Substitutions in a nanobody directed at a dodecin domain protein

The starting design was a nanobody (VHH) modelled against a dodecin domain-containing protein from Rhodopila globiformis, with its CDR3 loop lying along one strand of the target and reaching a neighbouring helix. All structures and effects were computed rather than measured, each effect by comparing how predicted interfaces scored. Residues are numbered sequentially along each chain, not by an antibody scheme.

Target: MAVASVTKITAASADGFDAAVREGLERANKTLRNITGLHVMEQKASVNNGKISEYRVTMEVTFILES

Starting design: DVQLVESGGGLVHPGGSLRLSCAASGRTFRIFTMGWFRQAPGKDREFVAAIQLRIGDTYYADSVQGRFTISRDNDKNSVYLQMNSLKPEDTAVYYCAAGNNLFISKDPREYDYWGRGTQVTVSS

Backbone model:
Amino acid sequence: MAVASVTKITAASADGFDAAVREGLERANKTLRNITGLHVMEQKASVNNGKISEYRVTMEVTFILES
Amino acid sequence: DVQLVESGGGLVHPGGSLRLSCAASGRTFRIFTMGWFRQAPGKDREFVAAIQLRIGDTYYADSVQGRFTISRDNDKNSVYLQMNSLKPEDTAVYYCAAGNNLFISKDPREYDYWGRGTQVTVSS
Repeated sequence: MAVASVTKITAASADGFDAAVREGLERANKTLRNITGLHVMEQKASVNNGKISEYRVTMEVTFILES
Repeated sequence: DVQLVESGGGLVHPGGSLRLSCAASGRTFRIFTMGWFRQAPGKDREFVAAIQLRIGDTYYADSVQGRFTISRDNDKNSVYLQMNSLKPEDTAVYYCAAGNNLFISKDPREYDYWGRGTQVTVSS
């Protein structure tokens, strides 16, 4: 029986929001199988001395549970 | 939605041991991580230990590494914290936390569900 499930991931990168998404998905693929989509919930950036030091995304990842 | 109930707190002498339990109920299919935070009077809530429920990876605060062990029983939707070699500095209210977050986090804001807490007191 296949069941869709959703889990939350927070990921970060110095290289931009797109990079943070890709790194988060890559890491999630090591833990989950059958990831079918993601939904970016938040984009936040840390600022240090007037410059962005970190891009952070929070996203929901949808994956299929196989019985 | 998800309810967490802690047990096992109490008073113990320095060097002693306690085992905390946290049972989750409700929509437990939503949680992927469970762990423990603690709060001493006048201090911020502090990460202690957590476990990723799917793969069993664990992470400990430096202050408890080697003395505390977190474990899980997924059939009972429960996690346990074995606390050995307890010190007066371990005195705090211990809170069970659980979240939909896939990866363990030391940030309490990443956890969606919290227990009411159980007091641990280490005193001679």

In CDR3, N100 hydrogen-bonded to the target strand from V6 to K8. L102 made a backbone hydrogen bond with target K8 and rested against T7, I9, A28, T31 and L32, while F103 covered target I9 and R27. From CDR1, F32 met target T7 and F63; from CDR2, R54 and I55 met target L32 and T31, respectively. This design was the first lead.

1. Q52S and I55D altered CDR2, where Q52 grazed target T31 and I55 lay against it. The variant scored far below the current lead. It could not be placed confidently on the target, leaving unclear whether the shorter residue at 52, the charge at 55 or their combination was responsible.

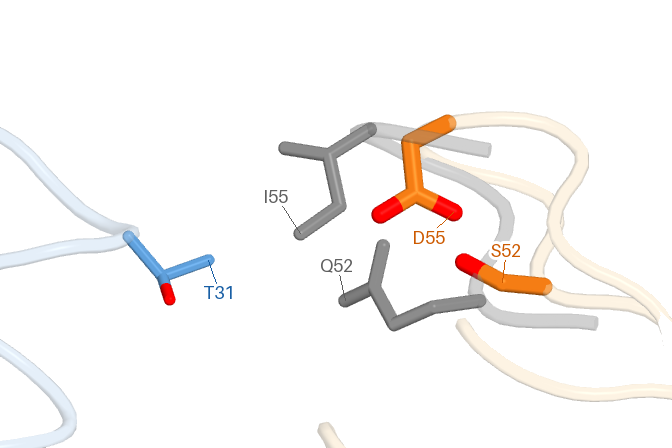
Binder substitutions I55D and Q52S beside target T31, with old side chains in gray, new ones in orange and target residues in blue. The close-ups each come from a single predicted structure, whose polar contacts are dashed; the description keeps to bonds found in a majority of the models.

2. N101G, F103T and D112Y were combined in CDR3. N101 had brushed target T7 and K8, F103 had covered I9 and R27, and D112 had just reached K8. Together they were predicted to weaken binding greatly. No reliable arrangement emerged; threonine offers much less nonpolar surface than phenylalanine, and glycine may have loosened the loop.

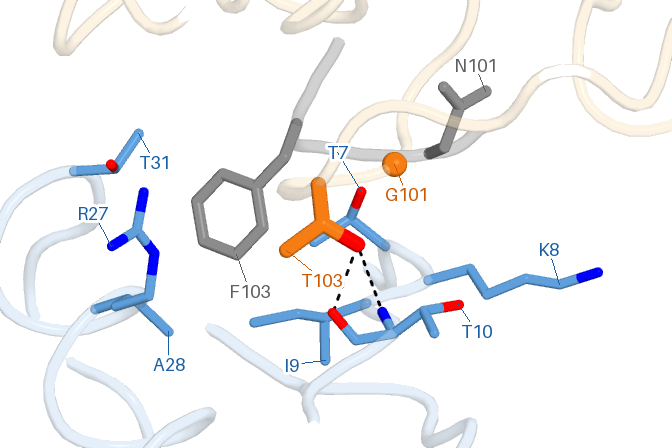
F103T and N101G with target T7 to T10, R27, A28 and T31.

3. N101H, F103R and D112L replaced the same residues: the ring on target I9 and R27, and its two lightly engaged companions. This variant was far inferior by the score. Its position was uncertain, but arginine at 103 would have brought a positive charge toward target R27, a plausible liability.

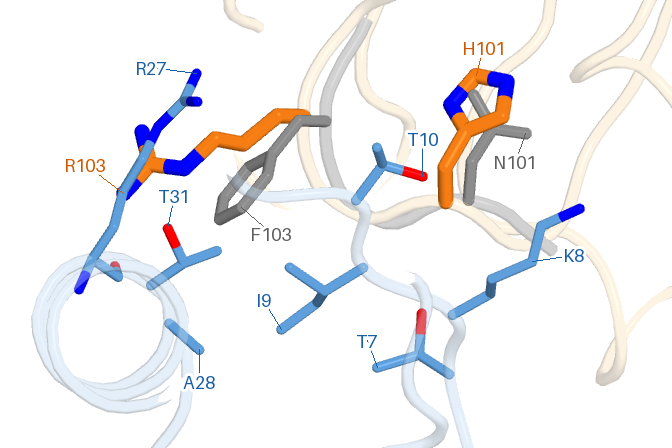
F103R and N101H, overlaid on the lead's pose, with target T7 to T10, R27, A28 and T31.

4. F32Y added a hydroxyl to the CDR1 ring resting on target T7 and F63, while S105L and R109E changed CDR3 residues without steady contacts. The set was expected to reduce affinity. The model gave no dependable placement, so an effect of the hydroxyl could not be separated from indirect effects on CDR3.

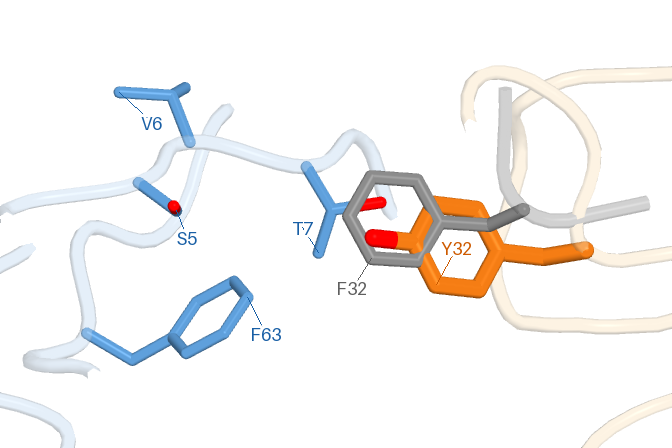
F32Y with target S5, V6, T7 and F63.

5. I55R, N101F and F103Y changed the residues on target T31, near T7 and K8, and over I9 and R27, respectively. The combination was predicted to be very harmful. With no trustworthy pose to inspect, the cause remained open, although both the arginine and the tyrosine added polar groups where nonpolar side chains had met the helix.

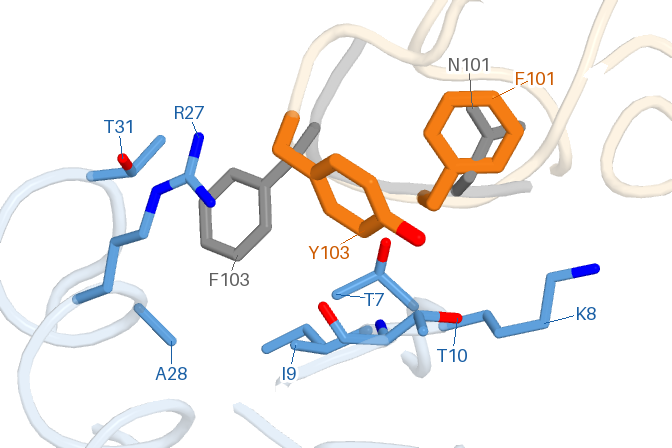
F103Y and N101F, overlaid on the lead's pose, with target T7 to T10, R27, A28 and T31.

6. In CDR2, R54I replaced the arginine against target L32, and D57E lengthened an acid with no lasting contact. The pair was predicted to be harmless but no improvement, and was not retained. I54 settled against target T31 while E57 stayed unengaged, suggesting an even exchange of one contact for another.

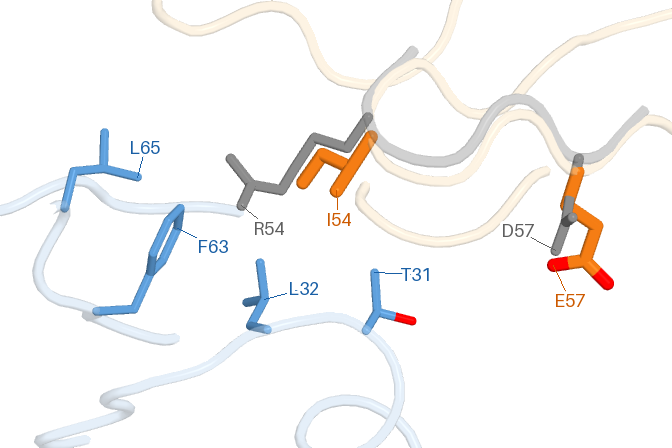
R54I and D57E with target T31, L32, F63 and L65.

7. R54K, N100T and E110P came next. R54 had touched target L32, N100 had hydrogen-bonded along V6 to K8, and E110 had skimmed K8 and T10. A large reduction in affinity was expected. The complex was not confidently modelled; threonine probably could not reproduce the asparagine amide's bonds to the target backbone, though proline might also have distorted CDR3.

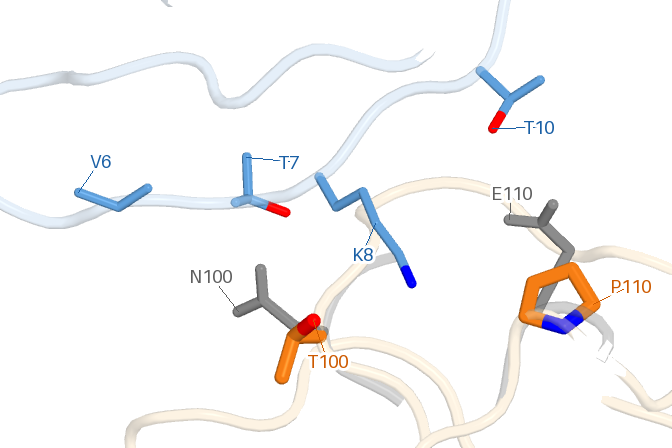
N100T and E110P, overlaid on the lead's pose, with target V6, T7, K8 and T10.

8. N101Y enlarged the residue brushing target T7 and K8, alongside T33S and S105Q at positions without steady contacts. The variant was predicted to strengthen binding, and all three substitutions entered the current lead. Y101 lay across target K8, I9 and T58, Q105 grazed T10, and S33 remained out of contact. The ring's broader coverage of the strands probably outweighed the loss of N100's side-chain bonds to the backbone of target V6 and K8, although it was not tested alone.

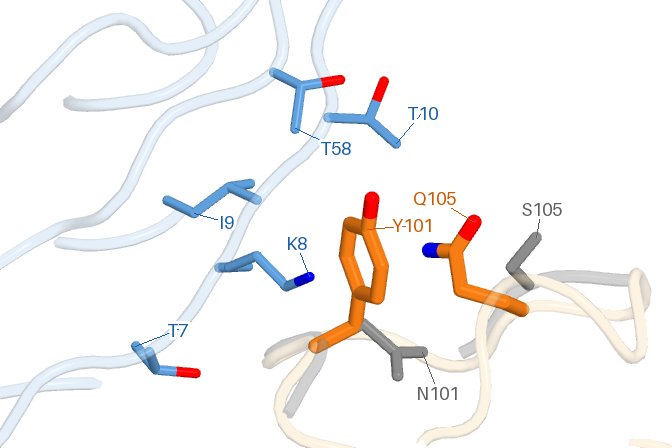
N101Y and S105Q with target T7 to T10 and T58.

9. Y101R exchanged the ring on target K8, I9 and T58 for a cation, and D112G removed an acid at the edge of K8. The result scored far below the current lead. No convincing pose was found. Both changes made the surroundings of target K8 more positive, which, with the lost ring, may explain the decline.

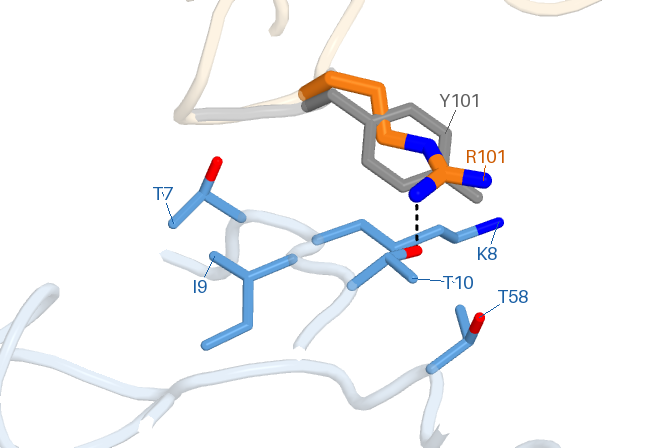
Y101R with target T7 to T10 and T58.

10. I55D, D57E and I104P were applied together. By now I55 only brushed target T31, and the other two residues had no steady contact. The set was expected to enhance affinity and was carried forward. D55 lay against target T31 and hydrogen-bonded to it, and binder Y59 gained a hydrogen bond to target R27; E57 and P104 made no regular contact. A carboxylate suits a threonine hydroxyl, and proline may have stiffened CDR3. Since I55D also appeared in variant 1, its effect apparently depended on the surrounding sequence.

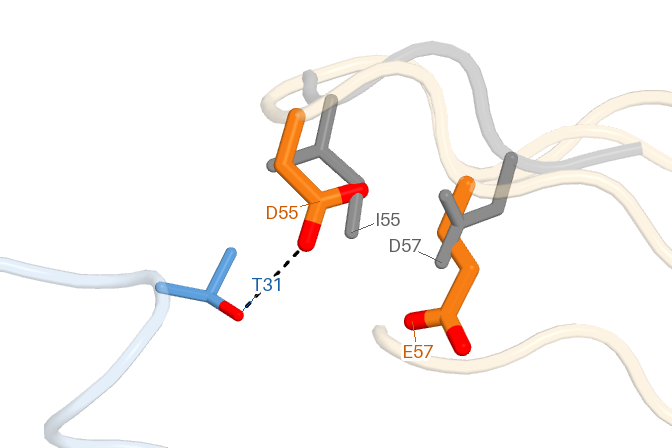
I55D and D57E with target T31.

11. R54I again replaced the arginine on target L32, this time with G99S at a CDR3 position lacking steady contact. The variant was superior by the score and became the current lead. I54 rested on target T31, F103 also reached T31, and N100 recovered its bonds to the backbone of target V6 and K8. S99 stayed clear of the target but may have steadied the adjacent N100. R54I had brought no gain in variant 6, so the serine or the changed background may have mattered.

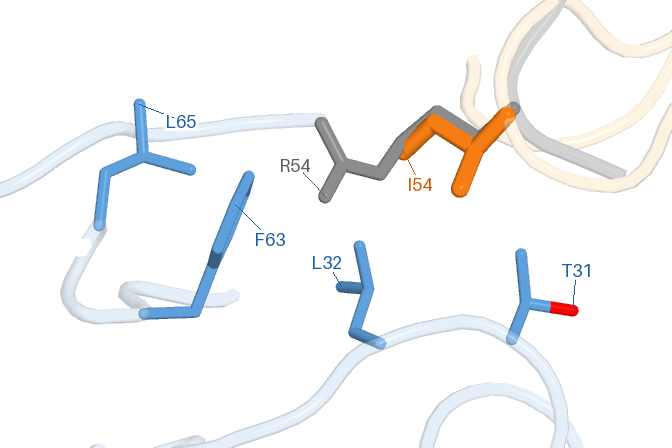
R54I with target T31, L32, F63 and L65.

12. F32P, N100E and Y101H replaced the ring on target V6, T7 and F63, the amide bonded to V6 and K8, and the ring on K8, I9 and T10. They were predicted to weaken binding severely. The binder had no well-defined position. Glutamate cannot donate hydrogen bonds as asparagine does, and two aromatic contacts were probably diminished at the same time.

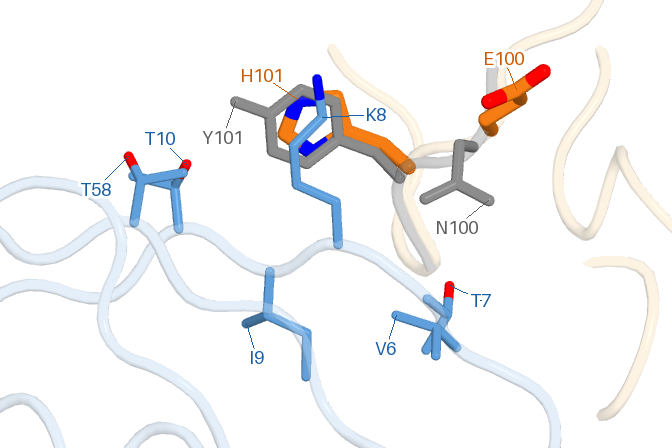
Y101H and N100E with target V6 to T10 and T58.

13. F29Y modified a CDR1 ring that skimmed target S5, and R109S shortened a residue with no persistent contact. The variant scored level with the current lead, which was kept. Neither new residue engaged the target steadily, consistent with both positions being peripheral.

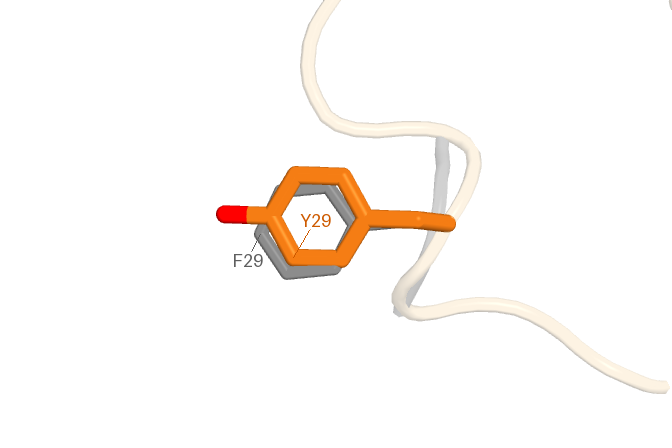
F29Y, with no target residue close enough to be drawn.

14. F29Y was next combined with Y59I and P108E. F29 and Y59 had only glancing contacts with target S5 and R27, respectively, and P108 had nothing steady. Expected affinity was essentially unchanged, and the lead stood. Y29 still grazed target S5, while I59 and E108 were unengaged. Y101 lost its contact with target T10 and F103 its contact with T31, suggesting that these were dispensable.

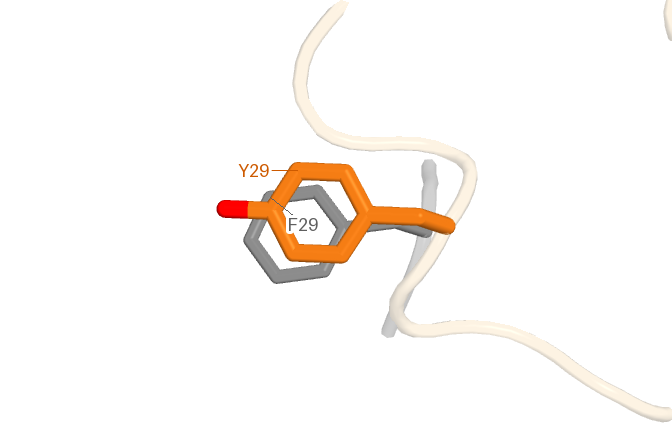
F29Y, shown without target residues because none lies close enough.

15. F32L removed the aromatic ring from target V6, T7 and F63, and L102Q replaced the leucine nestled among target T7, I9, A28, T31 and L32. The pair was predicted to be highly harmful. No pose was credible. A polar amide probably suited the largely nonpolar groove between strand and helix poorly, though the smaller residue at binder position 32 may have contributed.

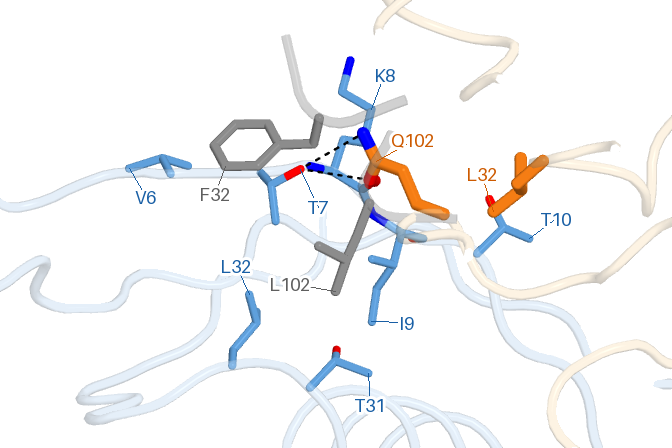
L102Q and F32L with target V6 to T10, T31 and L32.

16. F32Y and N100W enlarged the ring on target V6, T7 and F63 and the residue hydrogen-bonded along V6 to K8. The variant ranked far below the current lead by the score. Y32 still met target T7 and F63, but W100 kept only a backbone hydrogen bond to T7. Y101 lost target T10 and L102 lost T31, and a new salt bridge from D55 to target R27 did not compensate. The bulky indole probably disturbed the pairing with the strand.

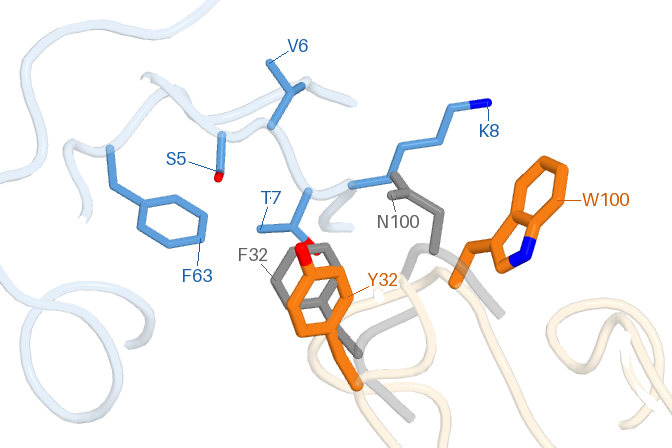
F32Y and N100W with target S5 to K8 and F63.

The best design was variant 11, carrying T33S, R54I, I55D, D57E, G99S, N101Y, I104P and S105Q. It scored far above the start, and its confidently predicted interface also showed a salt bridge between E57 and target R27.

Final design: DVQLVESGGGLVHPGGSLRLSCAASGRTFRIFSMGWFRQAPGKDREFVAAIQLIDGETYYADSVQGRFTISRDNDKNSVYLQMNSLKPEDTAVYYCAASNYLFPQKDPREYDYWGRGTQVTVSS

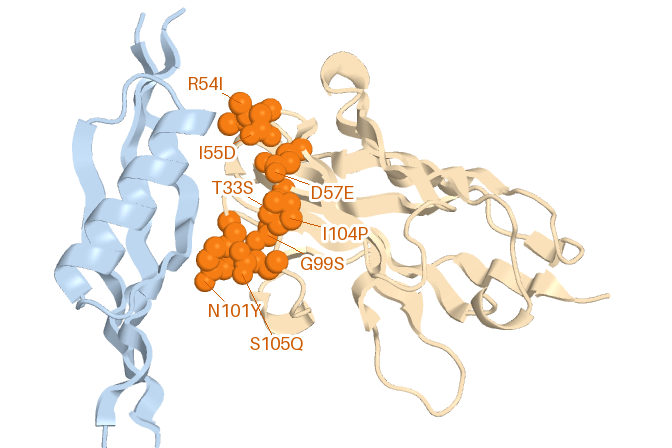
The final complex, with the target in pale blue, the binder in pale orange and side chains differing from the start as orange spheres.

For this target, the predictions favored a CDR3 hydrogen-bonded along the target's V6 to K8 strand: asparagine at 100 for the backbone, tyrosine at 101 across K8 and I9, leucine at 102 in the groove, and phenylalanine at 103 over I9 and the helix. Phenylalanine at binder position 32 covered target V6, T7 and F63. In CDR2, they favored isoleucine at 54 and aspartate at 55 around target T31, with glutamate at 57 facing R27. Binder positions 29, 59, 108 and 109 appeared tolerant of the changes tried. The predictions argued against replacing F32, N100, L102 or F103, and against positive charge near target K8 or R27, with the reservation that every substitution was assessed in combination with others.